# A helical minibinder on the tRNA-binding domain of phenylalanine–tRNA ligase

The starting design is a 72-residue minibinder that rests mainly through its first and third helices on its target, the tRNA-binding domain of the phenylalanine–tRNA ligase beta subunit from Corynebacterium glutamicum.

Target sequence: PETTGPLVFGRVETIEELTEFKKPIRHCHVNVGDANGTGELQSIVCGARNFKEGDTVVVSLPGAVLPGDFAISARETYGRMSAGMICSASELGLADKQNSGIITLDPSYGEPGEDAR

Starting design: HPMTDKELSEWADAVTDALENGGDADAVMREHIERFGVSKEDMHHLYQIHANELSAGNRERLLAIMLRWLAQ

Predicted structure:
Amino acid sequence: PETTGPLVFGRVETIEELTEFKKPIRHCHVNVGDANGTGELQSIVCGARNFKEGDTVVVSLPGAVLPGDFAISARETYGRMSAGMICSASELGLADKQNSGIITLDPSYGEPGEDAR
Amino acid sequence: HPMTDKELSEWADAVTDALENGGDADAVMREHIERFGVSKEDMHHLYQIHANELSAGNRERLLAIMLRWLAQ
Repeated sequence: PETTGPLVFGRVETIEELTEFKKPIRHCHVNVGDANGTGELQSIVCGARNFKEGDTVVVSLPGAVLPGDFAISARETYGRMSAGMICSASELGLADKQNSGIITLDPSYGEPGEDAR
Repeated sequence: HPMTDKELSEWADAVTDALENGGDADAVMREHIERFGVSKEDMHHLYQIHANELSAGNRERLLAIMLRWLAQ
């Protein structure tokens, strides 16, 4: 099964750690170029912790549908806007157990906003 | 009515702990649904925010559990 809809490379610009909740929560601003229609940084809330500012990641933007008919949405949670999901290998259909958590990639894989399929 | 952020974080912690430590994540999910009346949106939210913390196998288990509950 493949993800449909907007799936693009992103660059993690800022990470804010929210420490007031039971689980550690990260509020991120991610450069997705103009793929979001505005060119502004994409606000995404993420529970994974295996990435840092400067990393290249893959982002599913609102309107994307992941395997299992899982539609990506924009919604406020944990007091911050979450408008997308930073993807793991599973969302990309990549095999094999690289790591738990999200995928980080060499910047040469693509520029922010480019289609990551 | 969606769960509060505090409730969501506690639920996510309990479910992810069960998955990672060999516990009964379905039983944890059931208990939490019974306490709070979890909505489809709450389950969607749990996955979108927290699934990426998990190994691929545990993400699959979480999705399967969620889909089973959503079908009811």

Helix 1 lies against two target loops, one carrying Phe21, Lys22 and Lys23, the other Tyr78. Helix 3 runs from target Arg75 and Phe70 toward Gly47 and Gly101, and helix 4 adds an arginine that reaches target Ser88 and Ser90. All structures and effects on binding here are computed, not measured. Each mutant is made from the running best, initially the starting design, and compared with it.

## The end of helix 3 and its neighbours

The first mutation, I49V, shortens a binder side chain that rests on target Val45, Thr77 and Tyr78, while its backbone hydrogen-bonds to Gly47. Predicted affinity is about the same, and the running best keeps isoleucine. Valine retains the backbone bond and touches target Val45 and Cys46, which suggests that the extra carbon contributes little.

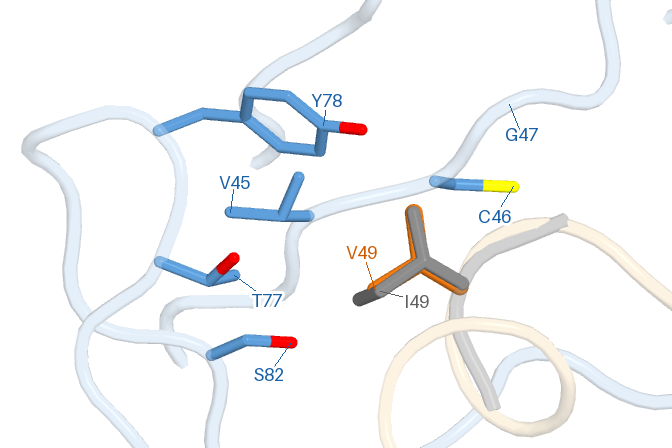
I49V near target Val45, Gly47, Thr77 and Tyr78, with the old side chain gray, the new one orange and target residues blue. These views use one predicted model apiece and draw its polar contacts as dashes; some don't hold up in repeat predictions, and the text doesn't count them.

L8V, L54T and R59H come together. Binder Leu8 leans on target Tyr78, Leu54 grazes target Ser100 and Gly101, and Arg59 hydrogen-bonds to target Ser88 and Ser90. The modelled interface deteriorates sharply, and the mutant is set aside. Val8 hardly reaches the tyrosine, Thr54 has no lasting contact, and His59 trades the serine bonds for one to target Glu91. Shorter reach at positions 8 and 59 may matter, but their shares cannot be separated.

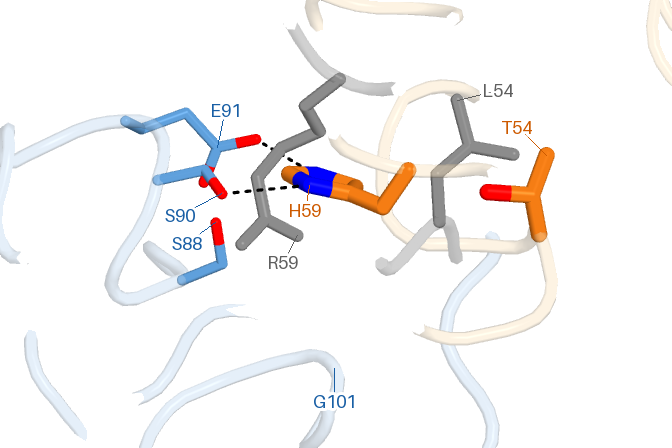
R59H and L54T with target Ser88, Ser90, Glu91 and Gly101.

Next are I49Y, N52T and S55G. Binder Ile49 sits on target Val45, Thr77 and Tyr78, and Ser55 skims target Ser100. Binder Asn52 touches target Ile102 and hydrogen-bonds to the backbone of Ile86 and Gly101. This mutant is predicted to bind far more weakly and is dropped. It cannot be placed reliably on the target, so crowding by the bulky tyrosine is only a guess.

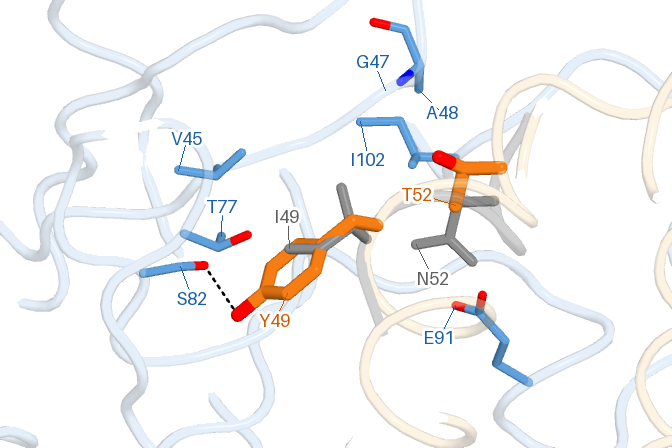
N52T and I49Y with target Val45, Gly47, Thr77 and Ile102.

D5E and N52I alter two binder residues that grip the target's main chain: Asp5 at Tyr78 and Gly79, and Asn52 at Ile86 and Gly101. Predicted affinity falls steeply, and neither mutation is kept. Again there is no trustworthy pose. Glutamate may be too long for the aspartate's niche, and an isoleucine side chain cannot hydrogen-bond, but the cause remains open.

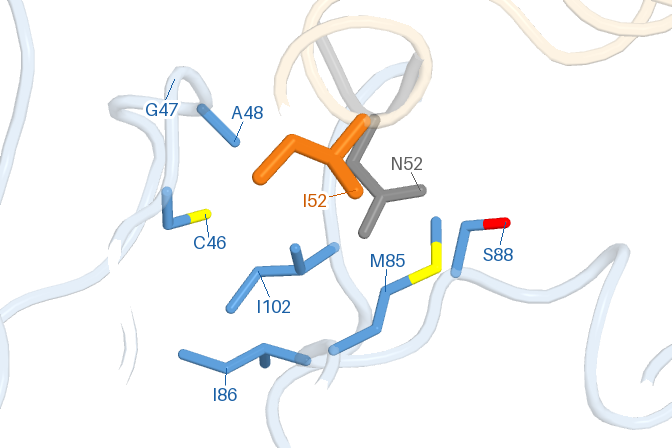
N52I laid onto the earlier design's pose, near target Ile86, Ser88 and Ile102.

## From the lysine loop to the serine patch

A12Q and E53H both border target Lys23. Binder Ala12 touches this lysine, while Glu53 forms a salt bridge with it and lies against target Gly47. The mutant is predicted to bind more weakly, so the running best stands. Gln12 finds no steady partner, and His53 rests on target Lys23, Pro24 and Gly47 without the bridge. Losing that charge pair could contribute, as could the backbone hydrogen bonds that helix 1 gives up.

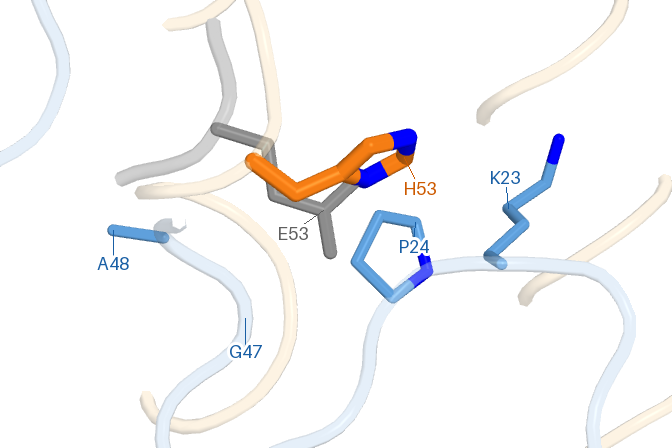
E53H beside target Lys23, Pro24, Gly47 and Ala48.

S9Q, N52L and R59S each replace a hydrogen-bonding residue. Binder Ser9 bonds to target Lys22 and Tyr78, Asn52 to target Ile86 and Gly101, and Arg59 to the target's serine patch, Ser88 and Ser90. Predicted affinity falls, and the mutations are discarded. Gln9 bonds to the tyrosine, but Leu52 and Ser59 disengage and the binder shifts. Releasing several anchors at once probably loosens the fit.

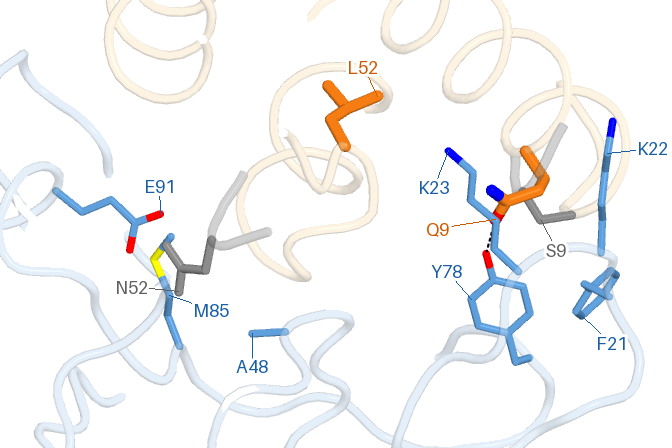
S9Q and N52L with target Lys22, Ala48, Tyr78 and Met85.

N52Y on its own puts an aromatic ring in place of the binder amide that bonds to target Ile86 and touches Ile102. The modelled interface improves, and this mutant becomes the running best. Tyr52 lies on target Gly47, Ala48 and Gly101, small residues that plausibly leave room for a flat ring. The binder also shifts, bringing its Met3 to target Arg75 and its Asp5 to target Thr77, so the gain need not be local.

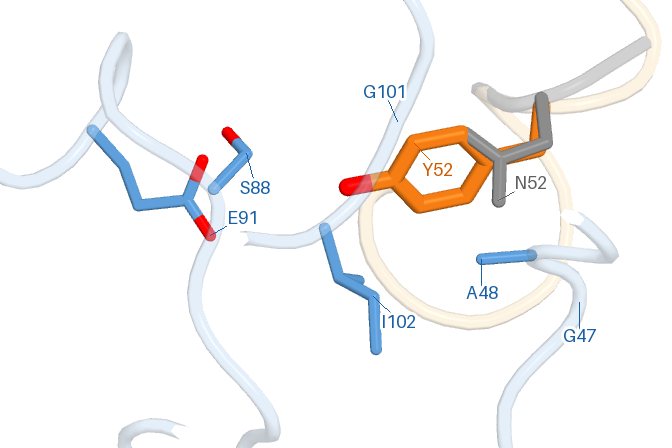
N52Y near target Gly47, Ala48 and Gly101, with the old binder laid onto the new pose.

## Around target Tyr78 and Arg75

L8F enlarges the binder leucine on target Tyr78, and Y52N removes the ring from target Gly47, Ala48 and Gly101. Predicted affinity rises, and both mutations are carried forward. The pose shifts again: Phe8 covers target Thr77 as well as Tyr78, and Asn52 regains its earlier bonds and adds one to target Ser88. Since this mutant differs from the starting design only by L8F, its advantage over the start belongs to phenylalanine, probably through broader packing.

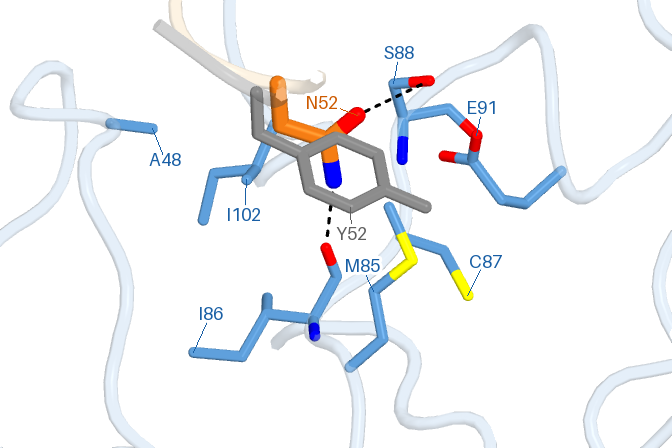
Y52N near target Ile86, Ser88 and Ile102, with the old binder laid onto the new pose.

H45A trims a binder histidine that now touches target Arg75 and hydrogen-bonds to Ser73. The modelled interface deteriorates, and the running best is unchanged. Alanine still meets the arginine but cannot bond to the serine, a possible cost in this background.

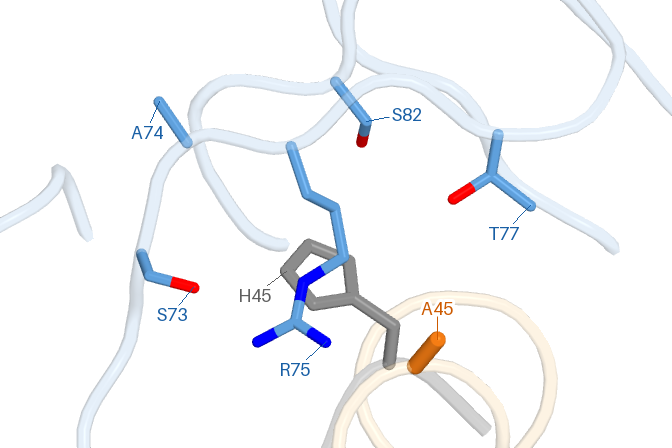
H45A beside target Ser73, Arg75 and Thr77.

W11F exchanges one aromatic residue for another at a helix 1 position with no lasting target contact. Predicted affinity hardly moves, and the mutant is not adopted. Phe11 also stays clear of the target, which may be why the swap alone matters so little.

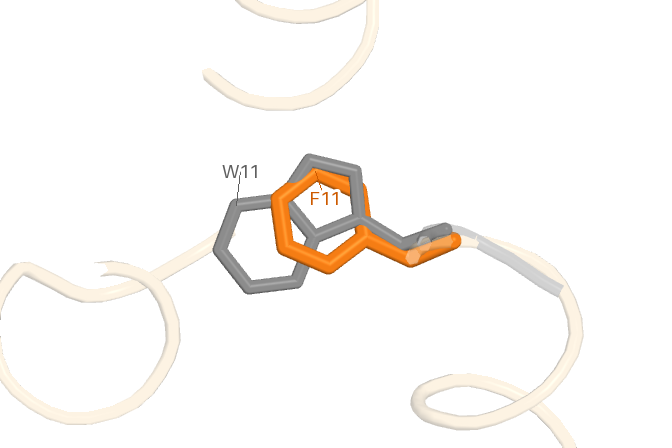
W11F, with no target residue close enough to be drawn.

A12W and R59S change the binder alanine beside target Lys23 and the arginine on the serine patch. The mutant is predicted to bind much more weakly and is rejected. Trp12 only brushes the lysine, and Ser59 scarcely reaches target Ser90 and Glu91. Binder Ser9 and Asp13 lose packing too, so a disturbed helix 1 and the missing arginine bonds may both count.

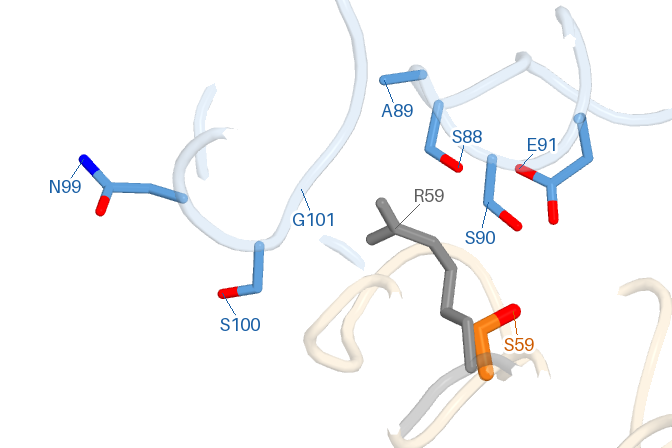
R59S with target Ser88, Ser90 and Glu91.

In the mutant carrying F8Q and D13W, the binder residues replaced are the ring on target Thr77 and Tyr78 and the aspartate that lies against target Lys22 and Lys23, forming a salt bridge with the former. Predicted affinity falls, and neither mutation stays. Gln8 makes only glancing contact, while Trp13 touches both lysines but offers no charge. Lost aromatic packing, the lost bridge or both could be responsible.

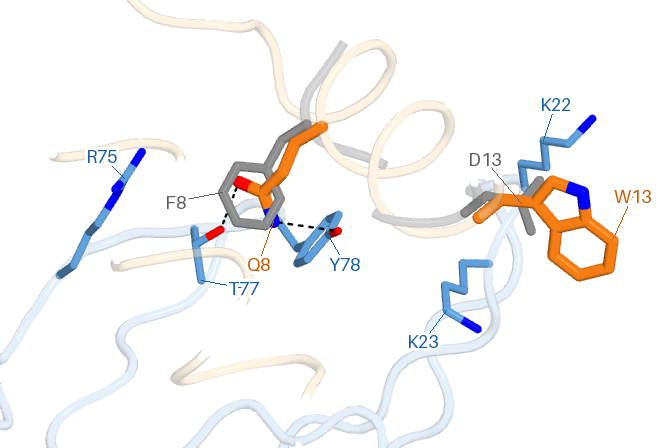
D13W and F8Q with target Lys22, Lys23, Thr77 and Tyr78.

## Along helix 3 and the Phe70 patch

H44I, H45G and N52D all lie on helix 3. Binder His44 rests on target Phe70, His45 meets target Ser73 and Arg75, and Asn52 bonds to target Ile86, Ser88 and Gly101. The modelled interface deteriorates, so the running best holds. Ile44 keeps its neighbour, Gly45 nearly loses contact, and Asp52 retains the bond to target Gly101 but not the others. Its negative charge sits near target Glu91 and is likely repelled, and glycine may also loosen the helix.

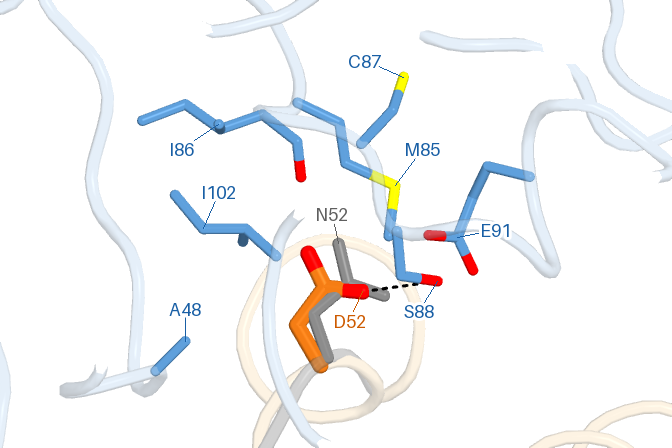
N52D near target Ile86, Ser88, Glu91 and Ile102.

M66V shortens a helix 4 methionine that reaches target Phe70. Predicted binding is essentially unchanged, as is the running best. Valine only grazes the ring, suggesting that this contact is dispensable while other binder residues cover it.

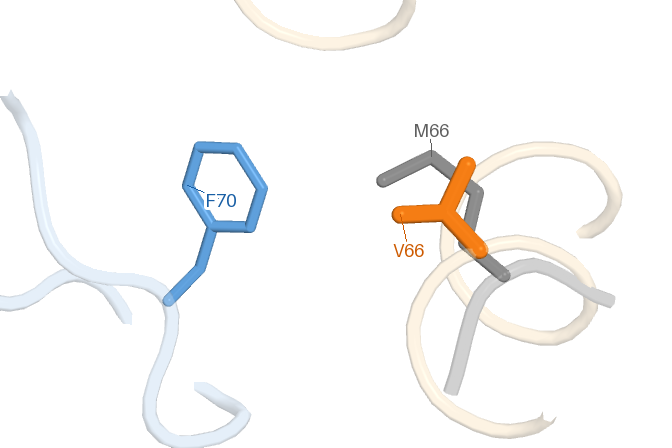
M66V beside target Phe70.

H50F is paired with R59S. Binder His50 touches target Lys23 and hydrogen-bonds to Tyr78, while Arg59 holds the serine patch. Predicted affinity falls a long way, and the pair is dropped. Phe50 settles against target Lys23, Ile25 and Gly47 and leaves the tyrosine, and Ser59 makes only faint contact. The new packing apparently cannot replace the hydrogen bonds lost at these positions.

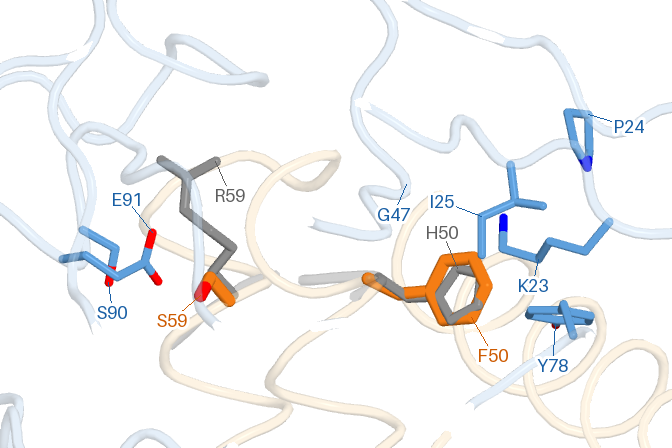
H50F and R59S with target Lys23, Ile25, Tyr78 and Ser90.

W11F, H45A and M66V are now combined. Binder Trp11 has no steady target partner, His45 meets target Ser73 and Arg75, and Met66 touches target Phe70. This mutant is predicted to bind more tightly and becomes the running best. Phe11 remains out of contact, Ala45 touches the arginine and Val66 skims the ring, much as in the single mutants. The contacts do not explain why two neutral mutations and an unfavorable one help together; a subtle repacking of the binder's helices is one possibility.

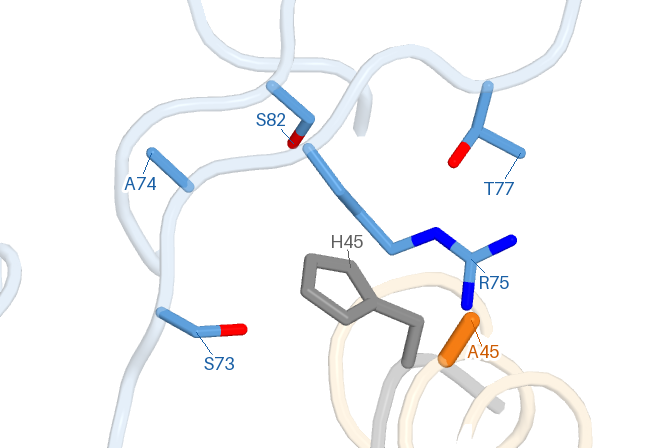
H45A with target Ser73, Ala74, Arg75 and Thr77.

## The rim of helix 1 and the middle of helix 3

E10N removes the charge from a binder glutamate that just brushes target Lys22. The modelled interface is about as good as before, and glutamate stays. Asparagine makes the same faint contact, so charge at this rim position seems to matter little.

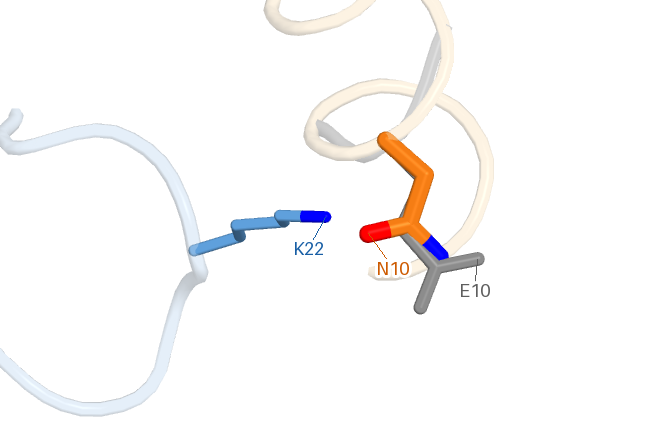
E10N beside target Lys22.

Y47E, Q48F and H50E change the middle of helix 3. Binder Tyr47 lies on target Phe70 and Met85 and bonds to Glu91. Binder Gln48 fits against target Phe70, Ile72 and Met85 and bonds to the backbone of Ser73 and Gly84, while His50 meets target Lys23 and Tyr78. Predicted affinity falls sharply, and none of the mutations is kept. Glu47 faces the like charge of target Glu91, Phe48 keeps the packing without the hydrogen bonds, and Glu50 retains only the tyrosine bond. Repulsion and unsatisfied backbone groups are plausible causes, and binder Ser9 also loses its hold on the lysine loop.

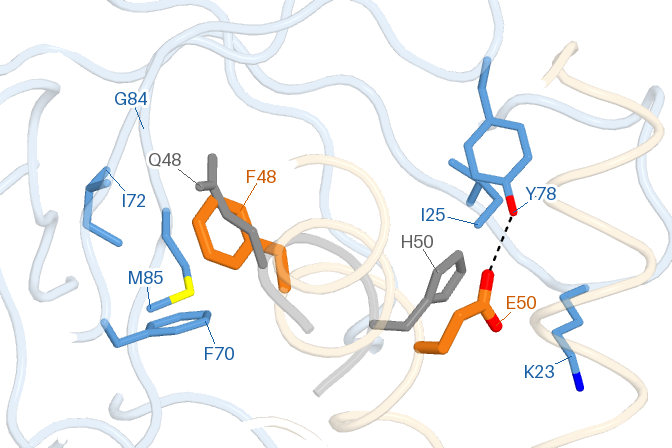
Q48F and H50E with target Phe70, Ile72, Tyr78 and Met85.

## The whole interface

The overall best design carries L8F, W11F, H45A and M66V. It is predicted to bind far more tightly than the start, and its interface is modelled with confidence.

Final design: HPMTDKEFSEFADAVTDALENGGDADAVMREHIERFGVSKEDMHALYQIHANELSAGNRERLLAIVLRWLAQ

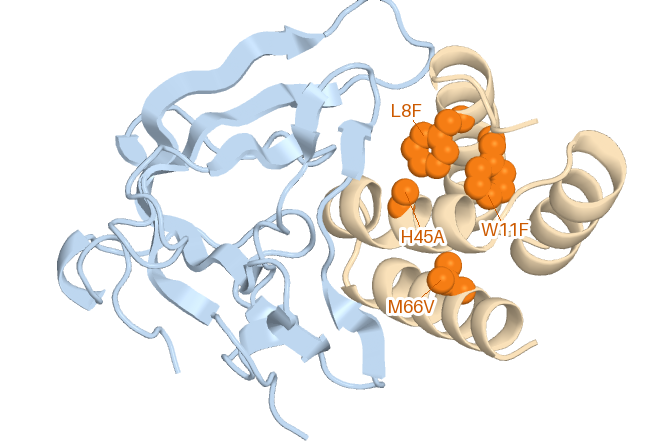
The final complex, with the target pale blue, the binder pale orange and side chains that differ from the start as orange spheres.

On helix 1, the predictions favor an aromatic ring at position 8 against target Thr77 and Tyr78. Around it, the best design has short polar residues, Asp5 and Ser9, that bond to the target's loop backbones. Acidic Asp13 and, from helix 3, Glu53 pair with target Lys22 and Lys23.

On helix 3, they favor side chains that both pack and hydrogen-bond (Tyr47, Gln48 and His50), with isoleucine or valine at 49. Position 52 accepts asparagine or, in a shifted pose, tyrosine. On helix 4, they favor a long hydrogen-bond donor, Arg59, at the serine patch. Binder positions 10, 11 and 66 tolerate the changes tried, while alanine at 45 is favored only in the company of Phe11 and Val66.

The predictions argue against acidic residues at binder positions 47 and 52 near target Glu91, larger residues at 12, threonine or aliphatic residues at 52, and shorter side chains at 59. These warnings come from combined mutations, so each is less certain than an effect tested alone.